Client: The target is the repressor phrH2 from Halobacteria: MTTPALPMVVRRMGTWMETLDERILEHLADEGWATARTMARCPGFETSESRLAERCHVLAHADLIAPLMDCRRADVWELTGRGVRYLRGEVDAESIRPLPKVRPSGAVRPLQW

The starting design is a 75-residue minibinder: SSLSENMQTLVGRLLHKGKLEIGTDPKTGKFIVKDASGKELEVDALNKPLSKYSPERARRRFEAMIYLYVEELEN

The two are predicted to dock like this:
């Protein structure tokens, strides 16, 4: 096991999660915010914008990420406190299974401030 | 202190001029954005009551909105 000064964190993934979900959560921890489009443009993400958007909505239904703001143009994501705690190994993601896949708020719409 | 590195890179690429200036009005604490000519962009909607957000979250929100604004201008 790791030393106390540099703990080895074992995350408690849910069976509903994919490896991509981990990359999204880590990216948000590093960058503060992201959209599916900004992540799709990153060299480290080898997947489509639409797949990233799908996983972001799944993570949002599990309350690991949430809209940073109301925006009609795009969903802008940030980690929730639960998302931060998940990355620290403090949350069992299986206990917070995502609800129905469809989510309307913050979906594609005209840019409006 | 300025935009996050991710946001700065995107703004620079979208505008290619590197001419947006972003700061805070010392009198009001509100975010100000100027274009290359020095003209203030109208960002009042982005400056809605910030008191309900932590300073860090308020900054993240403002940076994301500037990114979306710049992207809209590119389209």
């Amino acid at each position: 096991m790791t030393t106390p000064a540099l703990p080895m964190v074992v995350r408690r993934m849910g069976t509903w999660m994919e490896t991509l979900d981990e990359r999204i959560l880590e990216h948000l921890a590093d960058e503060g915010w992201a959209t599916a489009r900004t992540m799709a443009r990153c060299p480290g993400f080898e997947t489509s914008e639409s797949r990233l958007a799908e996983r972001c909505h799944v993570l949002a239904h599990a309350d690991l990420i949430a809209p940073l703001m109301d925006c009609r143009r795009a969903d802008v994501w940030e980690l929730t406190g639960r998302g931060v705690r998940y990355l620290r190994g403090e949350v069992d993601a299986e206990s917070i299974r995502p609800l129905p896949k469809v989510r309307p708020s913050g979906a594609v719409r005209p840019l409006q401030w | 202190s300025s935009l996050s590195e991710n946001m700065q890179t995107l703004v620079g690429r979208l505008l290619h001029k590197g001419k947006l200036e972003i700061g805070t009005d010392p009198k009001t604490g509100k975010f100000i954005v100027k274009d290359a000519s020095g003209k203030e962009l109208e960002v009042d909607a982005l400056n809605k009551p910030l008191s309900k957000y932590s300073p860090e979250r308020a900054r993240r929100r403002f940076e994301a909105m500037i990114y979306l604004y710049v992207e809209e201008l590119e389209n």

How does it sit?

Consultant: Every structure and binding outcome here is predicted, with nothing measured. The binder leans on its third helix. Its Arg57 and Arg60 form salt bridges with target Glu78, while Arg61, Ala64, Met65 and Tyr67 cover a patch including target Trp33, Leu68 and Met69. Binder Glu71 and Glu72 pair with target Arg41 and Arg73, respectively. This design is our initial reference.

Client: The first trial is p.Met7Phe/p.Leu10Phe/p.Ala64Gln/p.Glu71Asp. Ala64 touches target Trp33 and Met69, Glu71 pairs with target Arg41, and the others lack stable contacts.

Consultant: It underperforms in silico, and no reliable complex emerges. Glutamine may crowd the interface, but the four mutations cannot be separated.

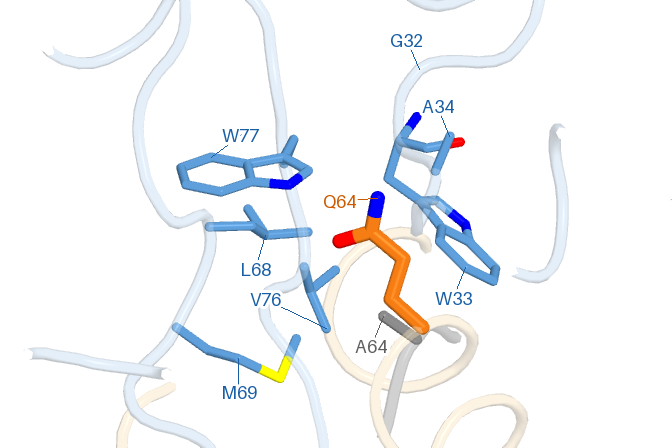
The p.Ala64Gln mutation is overlaid on the earlier pose near target Trp33 and Met69, with the old side chain gray, the new orange and target residues blue. The close-ups each come from a single predicted structure, whose polar contacts are dashed; the text counts only contacts that most of the models share.

Client: What about p.Ala64Trp/p.Leu68Ile? Ala64 faces that same patch, and binder Leu68 grazes target Cys71, Arg73, Ala74 and Val76.

Consultant: The calculation disfavors the pair. The binder's placement becomes uncertain, perhaps because tryptophan needs too much room.

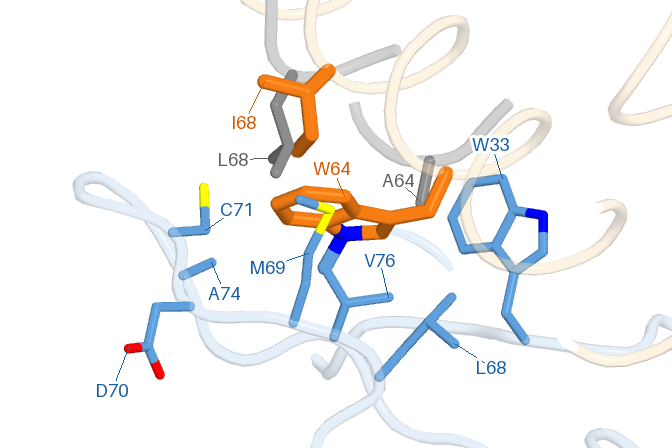
Binder p.Ala64Trp/p.Leu68Ile is shown with target Trp33, Met69 and Cys71.

Client: And p.Lys39Glu/p.Arg57Lys/p.Arg60His/p.Arg61Met? Loop residue Lys39 has no lasting target contact. All three arginines touch target Leu68, and the first two pair with its Glu78.

Consultant: This is expected to enhance affinity and becomes the reference. Lys57 keeps the salt bridge, His60 meets target Gly32 and Trp33, and Met61 lies against target Leu68 and Met69. Binder Glu63 gains a hydrogen bond to Trp33. Less charge may suit this greasy patch, though no single mutation can take credit.

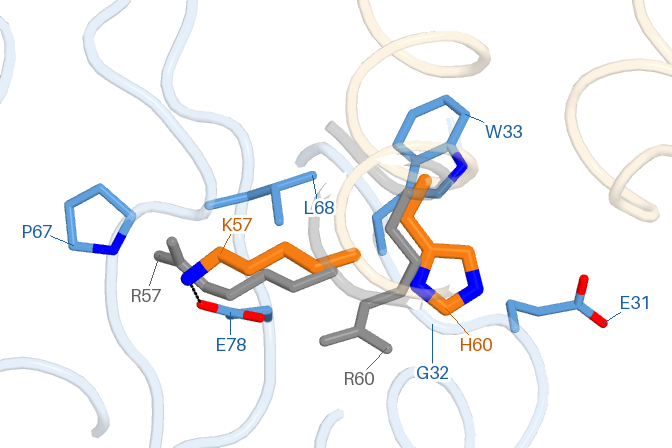
Binder p.Arg57Lys/p.Arg60His appears with target Trp33, Leu68 and Glu78.

Client: How does p.Ala64Arg/p.Glu71Lys fare? Ala64 still touches target Trp33 and Met69, while Glu71 now pairs with target Arg37 and Arg41.

Consultant: It is strongly disfavored by the calculation, with no dependable docking. Plausibly arginine crowds the patch while lysine repels the target's arginines.

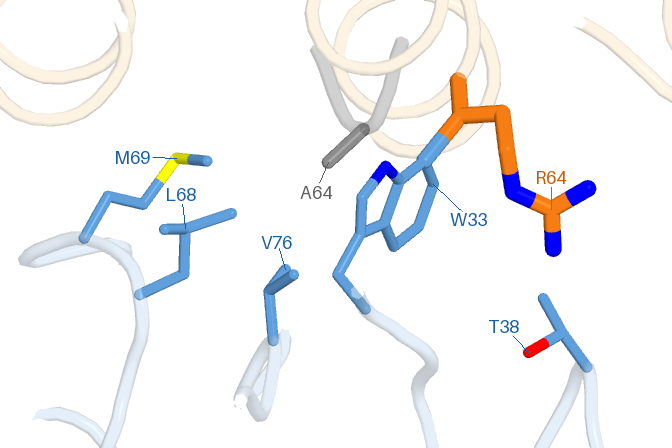
Binder p.Ala64Arg is drawn with target Trp33 and Met69.

Client: What of p.Ala64Tyr/p.Glu71Asp, starting from those same contacts?

Consultant: This greatly underperforms in silico and has no convincing placement. Aspartate keeps the charge but may fall short of the arginines, and tyrosine may be too bulky.

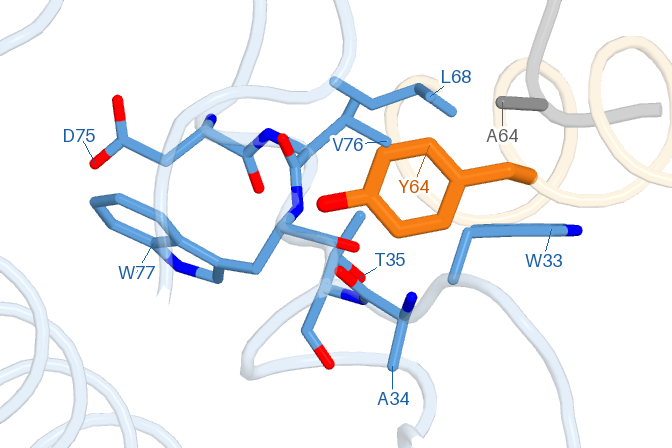
Binder p.Ala64Tyr is overlaid on the earlier pose near target Trp33 and Val76.

Client: Next is p.Glu5Lys/p.Tyr67Ala. Glu5, in the first helix, lies near the like-charged target Glu31. Tyr67 touches target Trp33 and Thr38 and hydrogen-bonds to Arg41.

Consultant: Predicted affinity is about unchanged, so the reference stays. The binder shifts, Ala67 touches only Trp33, and Glu71 loses target Arg37. Relief of repulsion at position 5 might offset those losses.

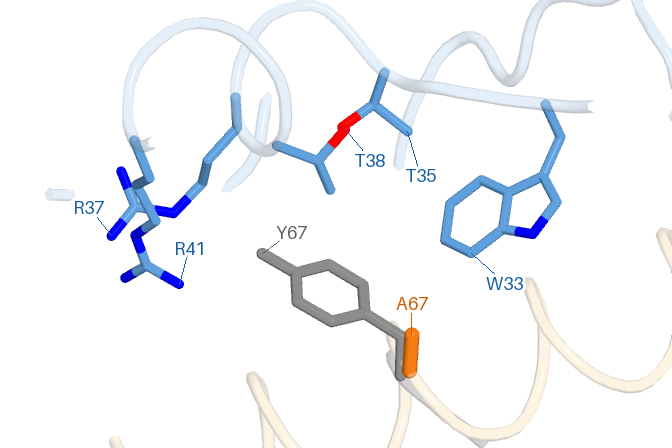
Binder p.Tyr67Ala appears with target Trp33, Thr38 and Arg41.

Client: And p.Asn6His/p.Tyr67Asp? Both original residues rest against target Trp33.

Consultant: The pair is expected to reduce affinity sharply. No trustworthy complex is predicted. A charge beside the tryptophan ring could be costly, but His6 may contribute too.

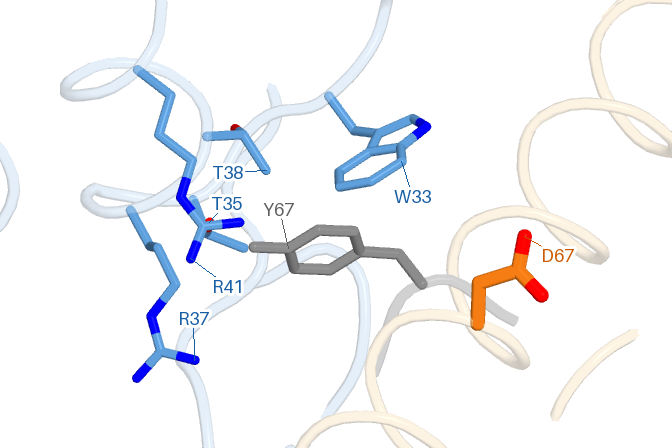
Binder p.Tyr67Asp is shown with target Trp33, Thr38 and Arg41.

Client: What does p.Lys57Ile do alone? Lys57 lies against target Leu68 and pairs with Glu78.

Consultant: The calculation strongly disfavors it and cannot place the binder reliably. Isoleucine cannot form the salt bridge, which probably helps anchor the helix.

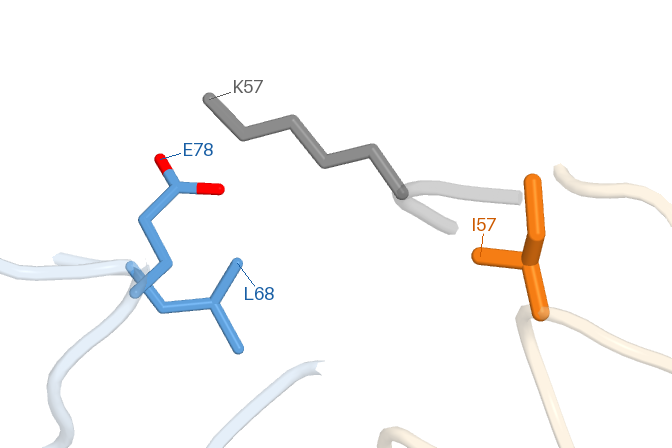
Binder p.Lys57Ile is overlaid on the earlier pose beside target Leu68 and Glu78.

Client: How about p.Arg13Phe/p.Ala64Phe? Arg13 sits near the positive target Arg41, and Ala64 against target Trp33 and Met69.

Consultant: It underperforms by a wide margin in silico, leaving the docking unresolved. Any relief of repulsion is seemingly outweighed, perhaps by bulk at position 64.

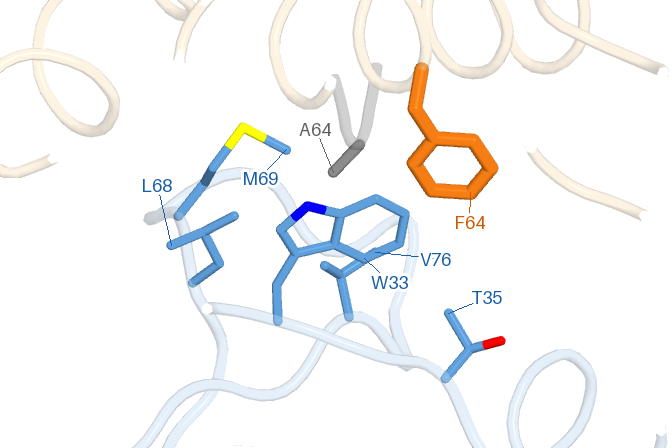
Binder p.Ala64Phe is drawn with target Trp33 and Met69.

Client: Then p.Thr9Ser/p.Gly38Asp, in the first helix and a loop? Neither residue consistently touches the target.

Consultant: Favored by the calculation, this becomes the reference. The new residues also lack stable contacts, but the binder shifts: Glu5 pairs with target Arg72, and the backbone of binder Leu68 hydrogen-bonds to target Arg73. The benefit looks indirect.

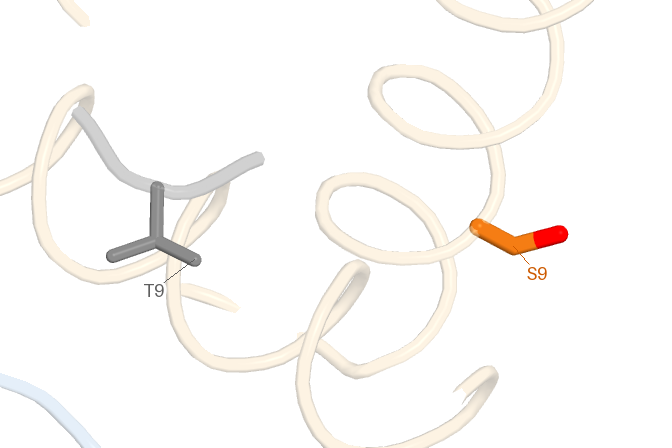
The p.Thr9Ser site is shown with the old binder overlaid on the new pose and no target residue nearby.

Client: And p.Glu42Asp/p.Pro49Tyr, in a loop and the second helix? Both lack lasting target contacts.

Consultant: The pair is expected to enhance affinity and is carried forward. Both stay off the interface, while binder Gln8 gains contact with target Met69, and binder Glu72 with target Arg73. The fold may adjust subtly.

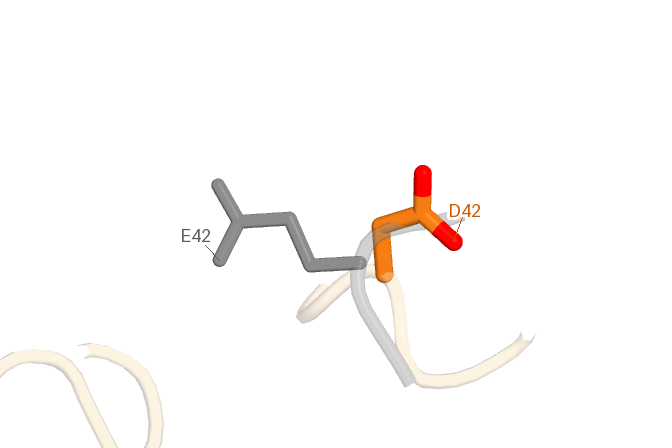
The p.Glu42Asp site has no target residue close enough to draw.

Client: What about p.Leu10Ile? This first-helix leucine has no regular target partner.

Consultant: It is heavily disfavored by the calculation. Ile10 has no partner either, but binder Gln8 and Glu72 lose their packing against target Cys71 and Arg73, respectively. Branching near the backbone may disturb the helix.

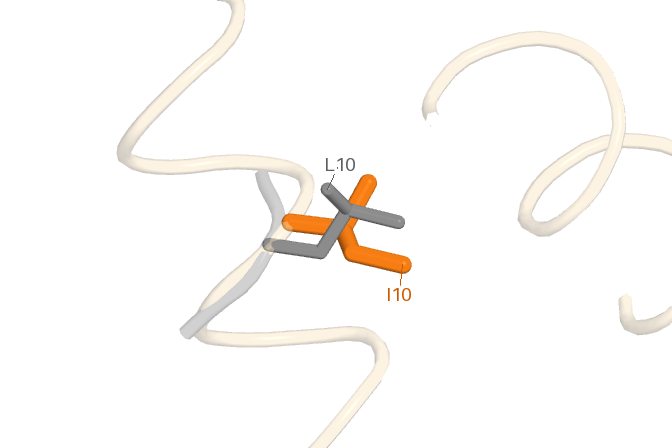
The p.Leu10Ile site is shown without nearby target residues.

Client: And p.Phe31Leu? Phe31, in the second strand, is also off the interface.

Consultant: This outperforms the reference in silico and replaces it. Leu31 makes no stable target contact, though binder Met61 regains contact with target Met69. Internal repacking is possible, but the contacts leave the cause unclear.

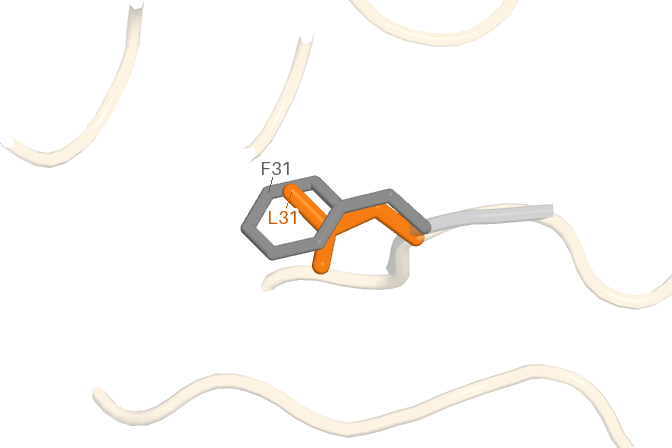
The p.Phe31Leu site appears with no target residue in range.

Client: How does p.Leu68Ala fare? Binder Leu68 now rests on target Cys71.

Consultant: It is expected to reduce affinity greatly. Alanine only brushes Cys71. Binder Tyr67 gains target Thr35, but binder Glu5, Gln8 and His60 lose contacts, suggesting that leucine braces the wider interface.

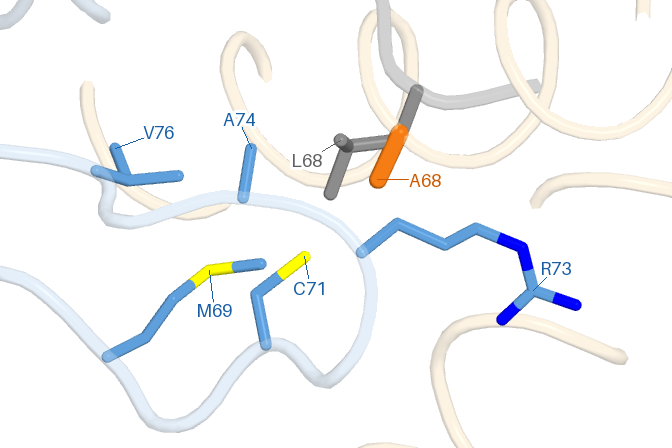
Binder p.Leu68Ala is drawn with target Met69, Cys71 and Arg73.

Client: What of p.Tyr67Thr? The tyrosine lies against target Trp33 and Thr38.

Consultant: In silico, it underperforms badly. Threonine holds no contact, binder Glu71 loses target Arg37, and binder Glu5 loses packing against target Arg72. The ring probably helps here, although alanine is tolerated alongside p.Glu5Lys in an earlier reference.

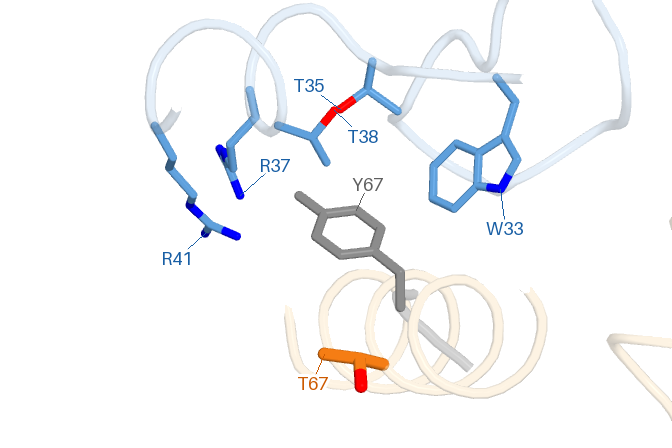
Binder p.Tyr67Thr appears with target Trp33, Arg37 and Thr38.

Client: And p.Lys57Ser? Lys57 still engages target Leu68 and Glu78.

Consultant: The calculation strongly disfavors it. Serine holds neither partner, the binder shifts, and its His60 and Met61 lose target Leu68 and Met69, respectively. As with isoleucine, lost reach and charge are the likely cause.

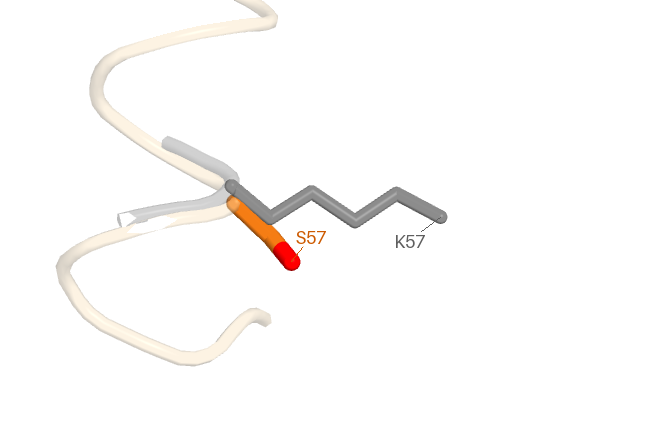
The p.Lys57Ser site is shown with the old binder overlaid on the new pose and no target residue nearby.

Client: Which design comes out best overall?

Consultant: The one carrying p.Thr9Ser/p.Phe31Leu/p.Gly38Asp/p.Lys39Glu/p.Glu42Asp/p.Pro49Tyr/p.Arg57Lys/p.Arg60His/p.Arg61Met: SSLSENMQSLVGRLLHKGKLEIGTDPKTGKLIVKDASDEELDVDALNKYLSKYSPEKARHMFEAMIYLYVEELEN

It far outperforms the start in silico, with a confidently predicted interface.

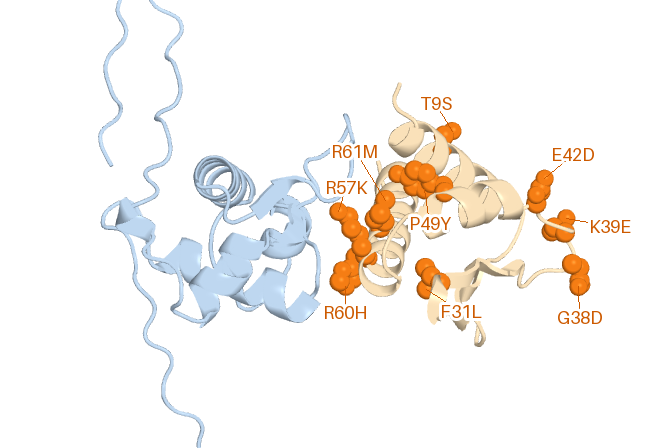
The whole complex shows the target in pale blue, the binder in pale orange and mutated side chains as orange spheres.

Client: So what does this target want from a binder?

Consultant: The predictions favor a helix with charged anchors at both ends of its contact face: a long positive residue at 57 for target Glu78, and glutamate at 71 for target Arg37 and Arg41. Between them, binder His60, Glu63, Ala64 and Tyr67 surround target Trp33, while hydrophobic Met61, Met65 and Leu68 cover the target's Leu68, Met69 and Cys71. From the first helix, polar Ser4, Glu5 and Gln8 hydrogen-bond to the target backbone at Asp70 and Arg72.

They argue against isoleucine or serine at binder position 57, threonine at 67, alanine at 68 and isoleucine at 10. Keeping 64 small also looks prudent, though every larger residue tried there comes with other mutations.